A protein surface that mixes nonpolar side chains with positive charges poses a double problem: a partner must shield the former from water without leaving the latter buried and unpaired. The target here, a LuxR family transcriptional regulator from Clostridia (possibly one domain of it), presents such a site to a helical minibinder of 67 residues. All structures and binding outcomes below are predictions from modeled interfaces, not measurements.

Target sequence: MAEIAFELRPFLNEQGQLISLPAKNKKKLLAIWYLAERIPARRTFTEAEINDAIDDQTTFRDHATLRRELYNHHLLDRTNDGKTYWKEETELTLPEFLAKYC

Starting binder: SEEEAKKAYEIFRKLILSAPSLEEAKKIKDELISFMRKNFPKYLEEVIEMAEDLLEIVKEREERERQ

Structure prediction before any mutation:
Amino acid sequence: MAEIAFELRPFLNEQGQLISLPAKNKKKLLAIWYLAERIPARRTFTEAEINDAIDDQTTFRDHATLRRELYNHHLLDRTNDGKTYWKEETELTLPEFLAKYC
Amino acid sequence: SEEEAKKAYEIFRKLILSAPSLEEAKKIKDELISFMRKNFPKYLEEVIEMAEDLLEIVKEREERERQ
């Protein structure tokens, strides 16, 4: 946790929010993982609730992009109709996650 | 000292992110690198990498504002 925030340091403000999504793939994956760590586990969210949870972690508030990144990297899941979301609990460690998607 | 290097970085970070353009941000980045090379060479490589990340942020912000 502290080491990932250290790696993301240029992209984080004093409140720990992302001020930009990194363009370089490894840094982007770290940012997506960091965001996922801050989504409450073991509950469901409406679309509005997950959007707010994501937006609270950034200054640029682009939940559409970040929700898609989380879903595509198997960190967030949803019903087919997109009305209900939940944090997908991955069995991957961070190094395994980076190895899979880098 | 390490604390002095961190304070200098944070000052320059704020200036780079507040720059009115990518061109101005690059000038401030050059000043940061010169300052760090002279005064804190142990941390120079780390700061160069972080400065590249800061310029990326400014560049993307500038492109977004033009759209």
């Amino acid at each position: 946790m502290a080491e990932i925030a250290f790696e993301l340091r240029p992209f984080l403000n004093e409140q720990g929010q992302l001020i930009s999504l990194p363009a370089k793939n490894k840094k982007k994956l770290l940012a997506i993982w960091y965001l996922a760590e801050r989504i409450p586990a073991r509950r469901t969210f409406t679309e509005a609730e997950i959007n707010d949870a994501i937006d609270d972690q950034t200054t640029f508030r682009d939940h559409a992009t970040l929700r898609r990144e989380l879903y595509n990297h198997h960190l967030l899941d949803r019903t087919n109709d997109g009305k209900t979301y939940w944090k997908e609990e991955t069995e991957l460690t961070l190094p395994e996650f980076l190895a899979k998607y880098c | 000292s390490e604390e002095e290097a961190k304070k200098a970085y944070e000052i320059f970070r704020k200036l780079i992110l507040s720059a009115p353009s990518l061109e101005e941000a690059k000038k401030i980045k050059d000043e940061l690198i010169s300052f760090m090379r002279k005064n804190f060479p142990k941390y120079l490589e780390e700061v160069i990498e972080m400065a590249e990340d800061l310029l990326e942020i400014v560049k993307e912000r500038e492109e977004r504002e033009r759209q």

Initially, the binder's third helix lays M50, L54 and I57 across a patch formed by target R9, P10, F11, I19 and S20, while R13 in its first helix hydrogen-bonds to the target backbone. Each candidate is made from, and compared with, the incumbent, the best design so far.

## Candidate 1

E46W+D53M in the third helix is predicted to disfavor binding. Binder E46 and D53 pair with target R9 and K27 respectively, which neither uncharged replacement can do. No reliable binding geometry emerges, and the two effects cannot be separated.

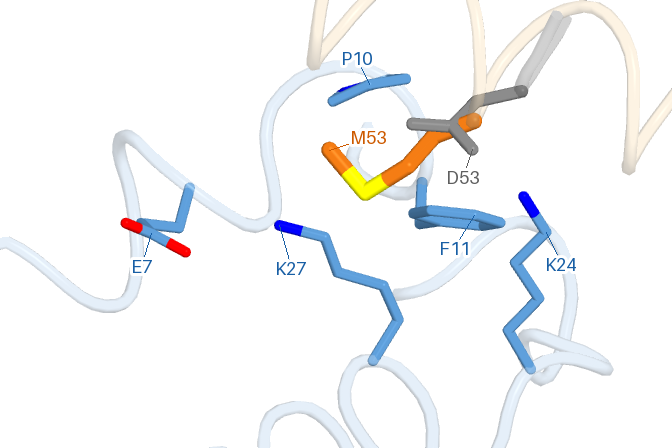
D53M near target P10, F11 and K27, with the old side chain gray, the new one orange and target residues blue. Here and below, any dashes link polar atoms that lie close in one sampled model; the text goes by what most predictions agree on, which may be fewer bonds.

## Candidate 2

If M50L were made, binding would probably improve. Leucine rests against target R9 and P10 as methionine does, and binder E56 gains contact with target F11. The less flexible side chain may cover the same patch at a smaller entropic cost. M50L is carried forward.

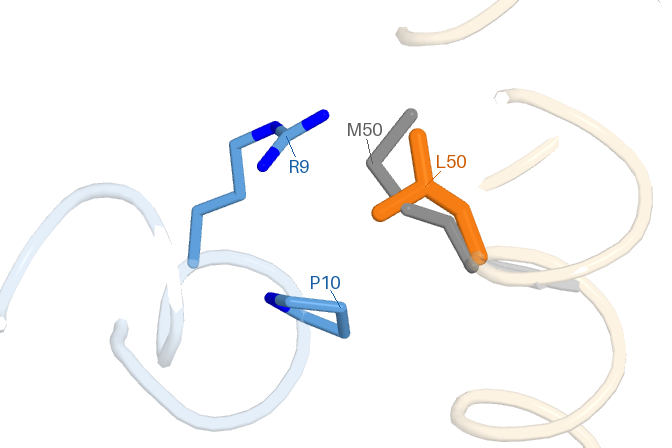
M50L beside target R9 and P10.

## Candidate 3

Modeling suggests that L17Y+E46F+L54K+E56S greatly hinders recognition. The substitutions remove an acid paired with target R9, shorten the side chain reaching target A23 and put a charge where leucine covers target P10. Any could explain why the binder finds no dependable placement.

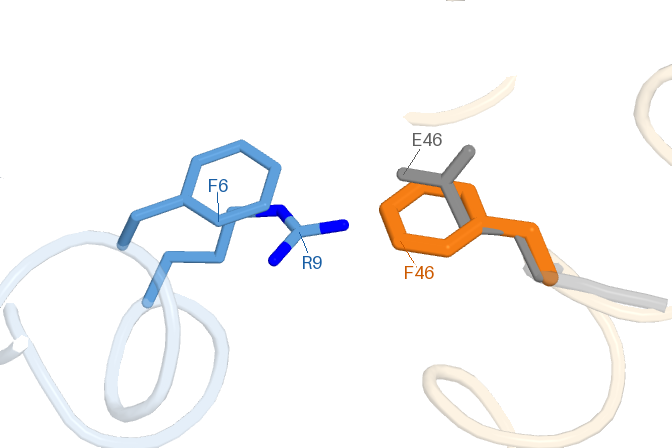
E46F, superimposed on the incumbent's pose, with target F6 and R9.

## Candidate 4

K6E+Y9F+R13K+L15K in the first helix is predicted to favor binding. Target R9 now pairs with binder E6 and E10 instead of E46, and lies against F9. Binder K13 hydrogen-bonds to the backbone of target R9 and L12, whereas arginine reaches P10 and L12. Binder K14 gains a salt bridge to target E14, while K15 makes no lasting contact. Better accommodation of the target arginine is a plausible cause, though no substitution is isolated. All four enter the incumbent.

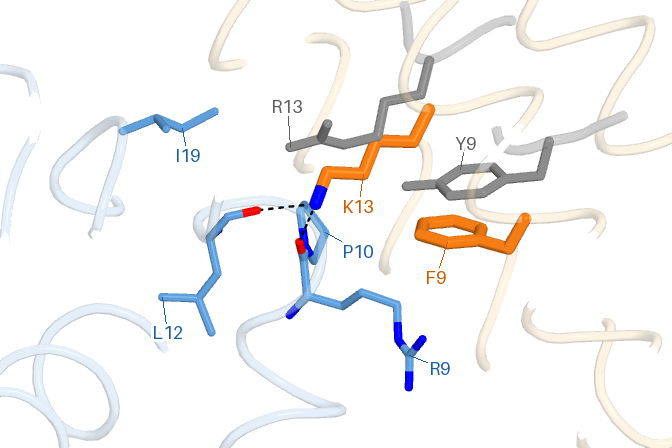
R13K and Y9F with target R9, P10, L12 and I19.

## Candidate 5

With F9H+E46V, binding is expected to be severely compromised. In the incumbent, F9 lies against target R9 and E46 against target F6. A more polar ring and a short branched side chain may fit poorly, but the modeled complex is too uncertain to tell.

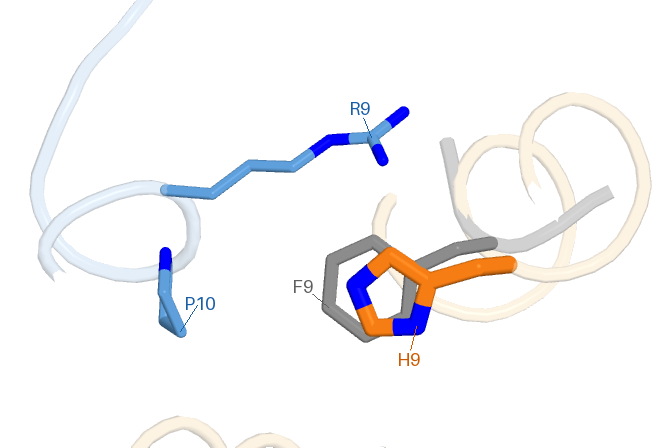
F9H beside target R9 and P10.

## Candidate 6

The model suggests that K13R+I57L strongly hinders recognition. Binder K13 engages the target backbone, and I57 fits against target F11 and I19. Both substitutions preserve chemical class, yet no credible complex results, which may reflect a demand for particular shapes.

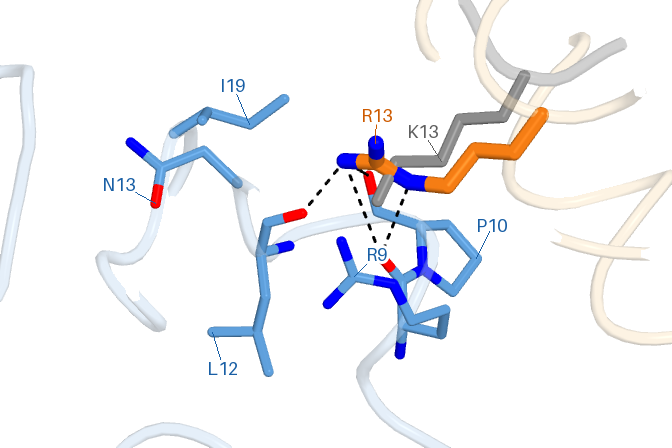
K13R among target R9, P10, L12 and N13.

## Candidate 7

E6D+D53S at the interface is predicted to disfavor binding heavily. Binder E6, paired with target R9, is shortened, and D53 loses the carboxylate that pairs with target K24 and K27. Poorer charge matching could explain the binder's unsettled placement.

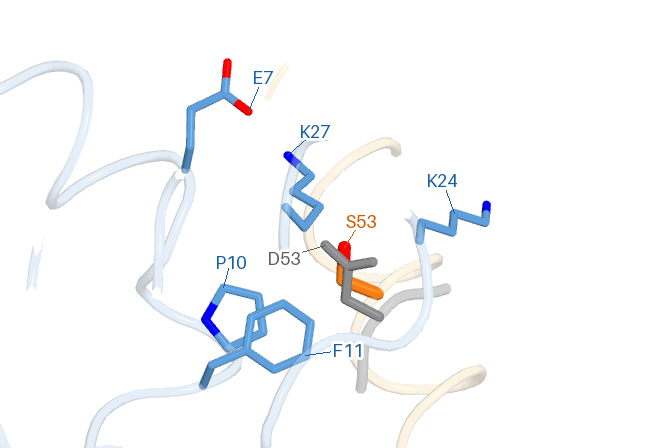
D53S near target P10, F11, K24 and K27.

## Candidate 8

If F9Y+K42G+I48L+R66N were made, predicted binding would weaken. Tyrosine still lies against target R9, whose pairing shifts from binder E10 to E46. The other three positions make no sustained target contact, although glycine could loosen the third helix, so the added hydroxyl cannot be singled out.

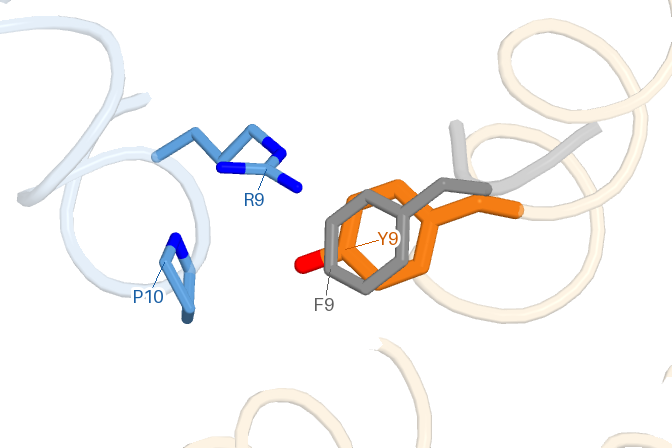
F9Y beside target R9 and P10.

## Candidate 9

Computation suggests that E6Q+F9R+E10R+D53P severely impairs recognition. The binder loses both acids paired with target R9 and gains two arginines nearby, while proline replaces the partner of target K24 and K27. Repulsion and helix distortion are both plausible reasons why no convincing complex forms.

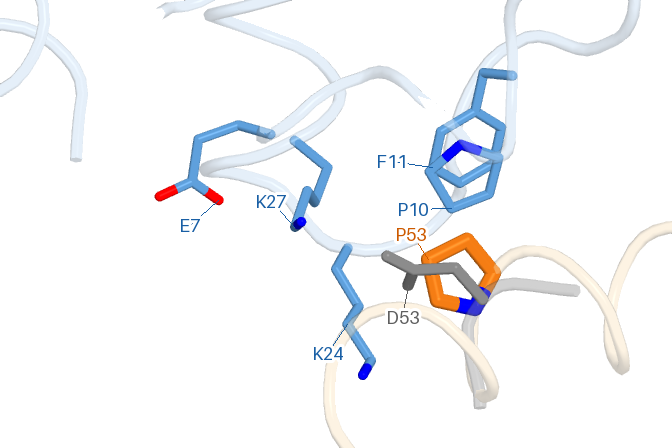
D53P, superimposed on the incumbent's pose, with target P10, F11, K24 and K27.

## Candidate 10

E10F in the first helix is predicted to disfavor binding sharply. Glutamate touches and pairs with target R9, whereas phenylalanine lies against target E14. A nonpolar ring beside an acid seems a poor exchange, and the lost salt bridge need not be the whole cause.

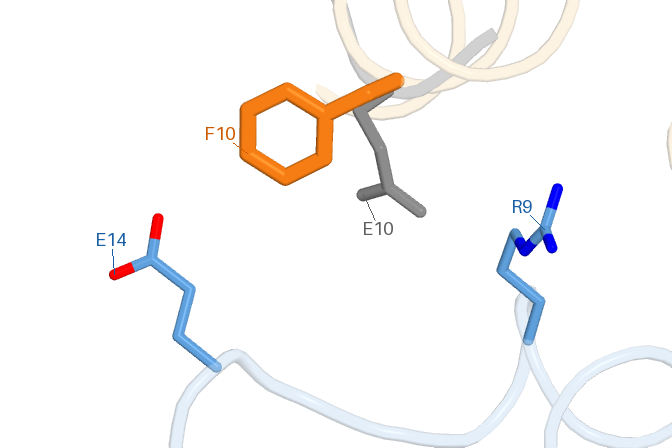
E10F with target R9 and E14.

## Candidate 11

With E56Y, binding is expected to suffer greatly. Glutamate hydrogen-bonds to the backbone of target A23; tyrosine still touches that residue but loses the bond. This spot appears to need a well-placed hydrogen-bond acceptor more than added bulk.

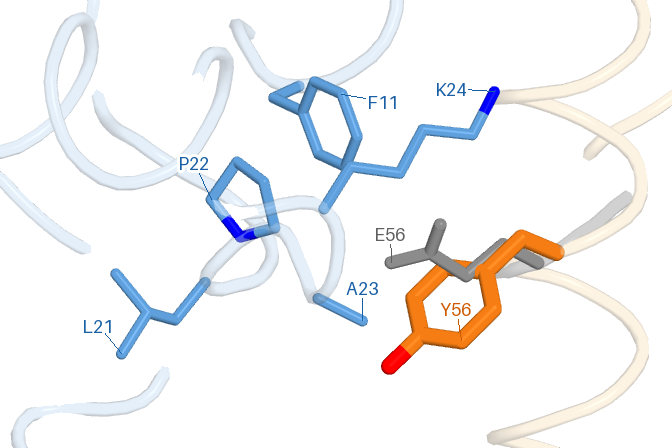
E56Y near target F11, P22 and A23.

## Candidate 12

Modeling suggests that K13L+E49H+L50M+I57V greatly hinders recognition. The binder gives up lysine's bonds to the target backbone and an acid paired with target K27, reverses the earlier gain at position 50, and trims the side chain covering target F11 and I19. No trustworthy arrangement remains from which to apportion the loss.

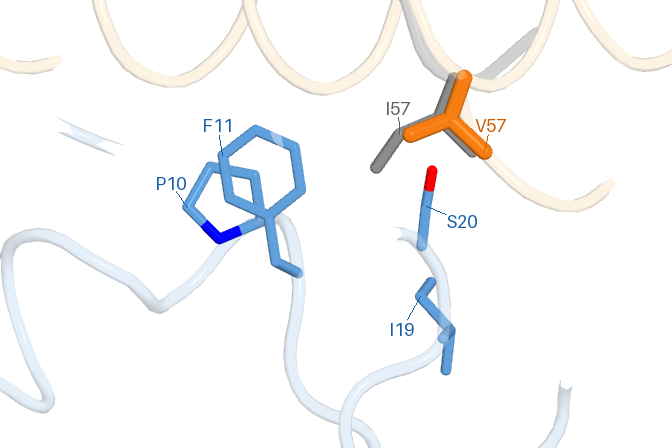
I57V, superimposed on the incumbent's pose, with target F11, I19 and S20.

## Candidate 13

E3M+L32Y is predicted to favor binding strongly. Neither position touches the target consistently, before or after, so direct contacts do not explain the gain. Elsewhere, binder F9 reaches target P10, L50 regains contact with target R9, and E46 resumes pairing with that arginine as E10 lets go. A subtle adjustment of the helical bundle is one possibility. Both substitutions join the incumbent.

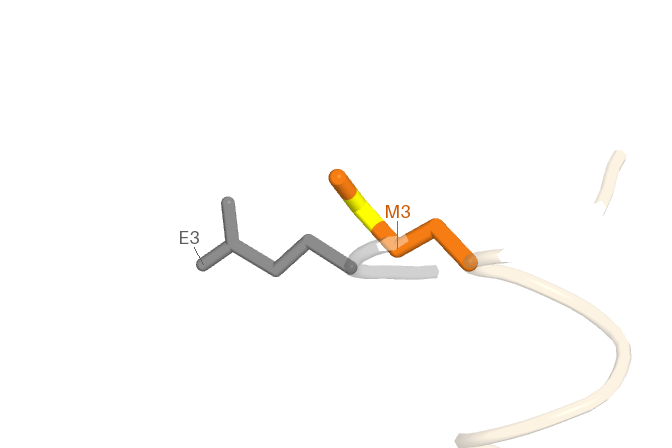
E3M, with no target residue close enough to be drawn.

## Candidate 14

If F9E were made, predicted binding would be compromised. Glutamate gains a salt bridge to target R9, but the ring's contact with target P10 disappears, as does that of binder L50 with the arginine. Nonpolar coverage appears to be worth more here than another ion pair.

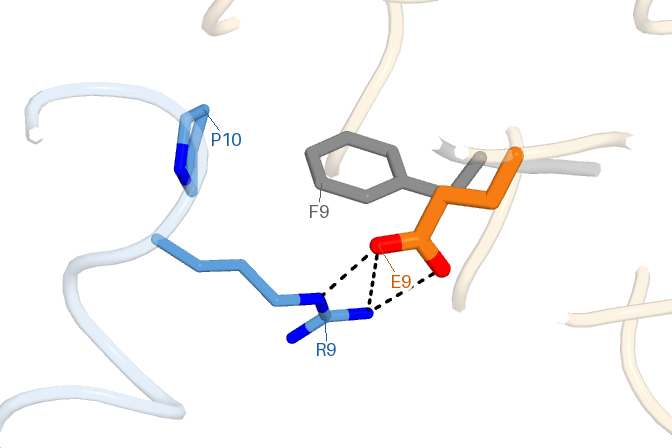
F9E beside target R9 and P10.

## Candidate 15

The model suggests that F9I+E46Q+E49V+E56H strongly hinders recognition. The ring over target P10 goes, together with the acids that engage target R9, K27 and the A23 backbone. These combined losses may be why the binder cannot be placed with confidence.

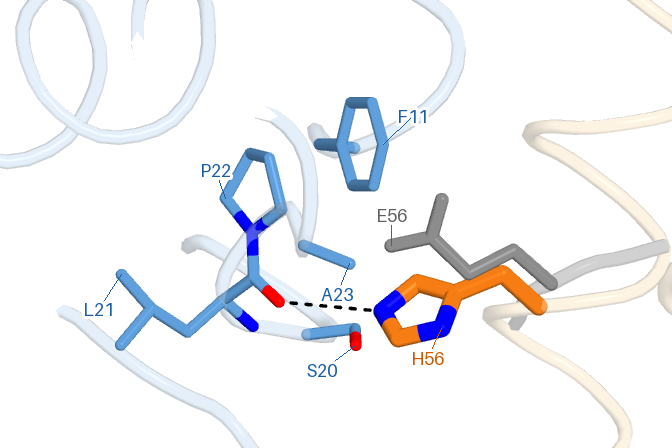
E56H near target F11, P22 and A23.

## Candidate 16

E60F in the third helix is predicted to have a roughly neutral influence on binding. Glutamate's hydrogen bond to target S20 gives way to a glancing contact from the ring. The bond probably contributes little, perhaps because water serves the serine equally well.

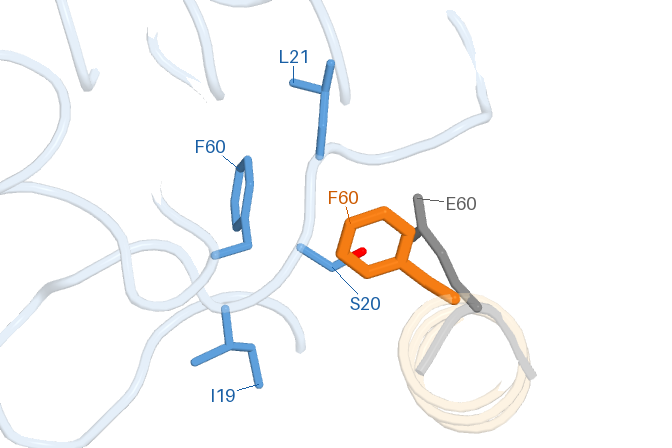
Binder E60F near target I19, S20 and L21.

## Candidate 17

With E49Y, binding is expected to be essentially untouched. The salt bridge to target K27 disappears, and tyrosine finds no lasting partner. Binder D53 also pairs with that lysine, which may make E49 redundant. The incumbent stands.

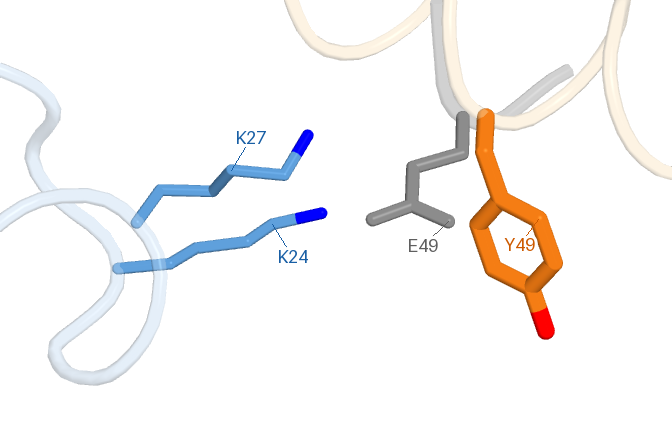
E49Y with target K24 and K27.

## Candidate 18

Computation suggests that F9A+L17D+E49K+E56A severely impairs recognition. The alanines remove the ring over target R9 and P10 and the acceptor for target A23, while an acid arrives near target I19 and a positive charge near target K27. The complex is poorly defined, and individual contributions are unknown.

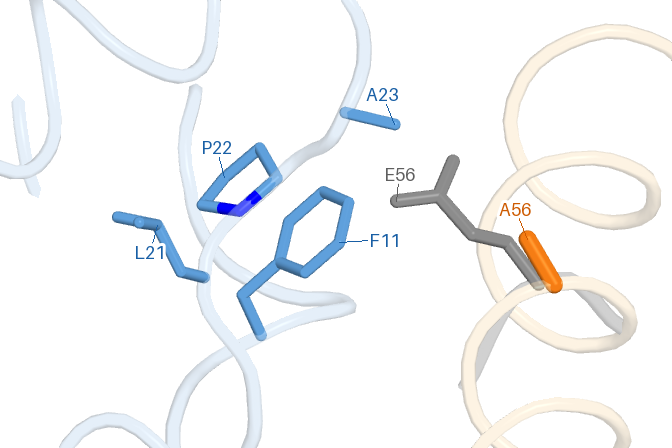
E56A, superimposed on the incumbent's pose, with target F11, P22 and A23.

## What the site asks of a binder

The best design is candidate 13, which carries E3M+K6E+Y9F+R13K+L15K+L32Y+M50L. Its interface is modeled with confidence, and its predicted binding is far better than that of the start.

Final binder: SEMEAEKAFEIFKKKILSAPSLEEAKKIKDEYISFMRKNFPKYLEEVIELAEDLLEIVKEREERERQ

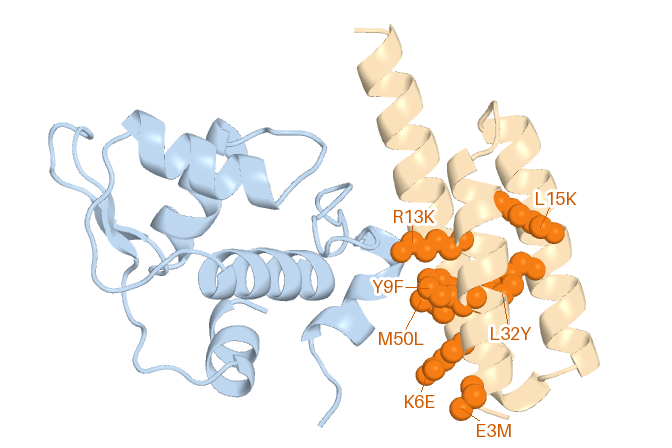
The final complex, with the target pale blue, the binder pale orange and side chains that differ from the start as orange spheres.

The predictions favor a nonpolar center over target R9, P10, F11 and I19. On the binder, this means phenylalanine at 9 and leucine at 50, each supported by a single substitution, alongside L54 and I57, which are varied only in combinations.

Around that center, they favor hydrogen bonds to the target backbone, from binder E56 and, less certainly, K13. They also favor acids near the target's positive charges: binder E10 and E46 around target R9, and binder D53 against target K27. The arginine's partners shift between designs, so an acidic neighborhood may matter more than any one pair. Binder positions 49 and 60 each tolerate an aromatic replacement, and M3 with Y32 helps, apparently indirectly.

The predictions disfavor aromatic bulk at binder positions 10 and 56, trading the ring at 9 for a charge, and changing several central contacts at once.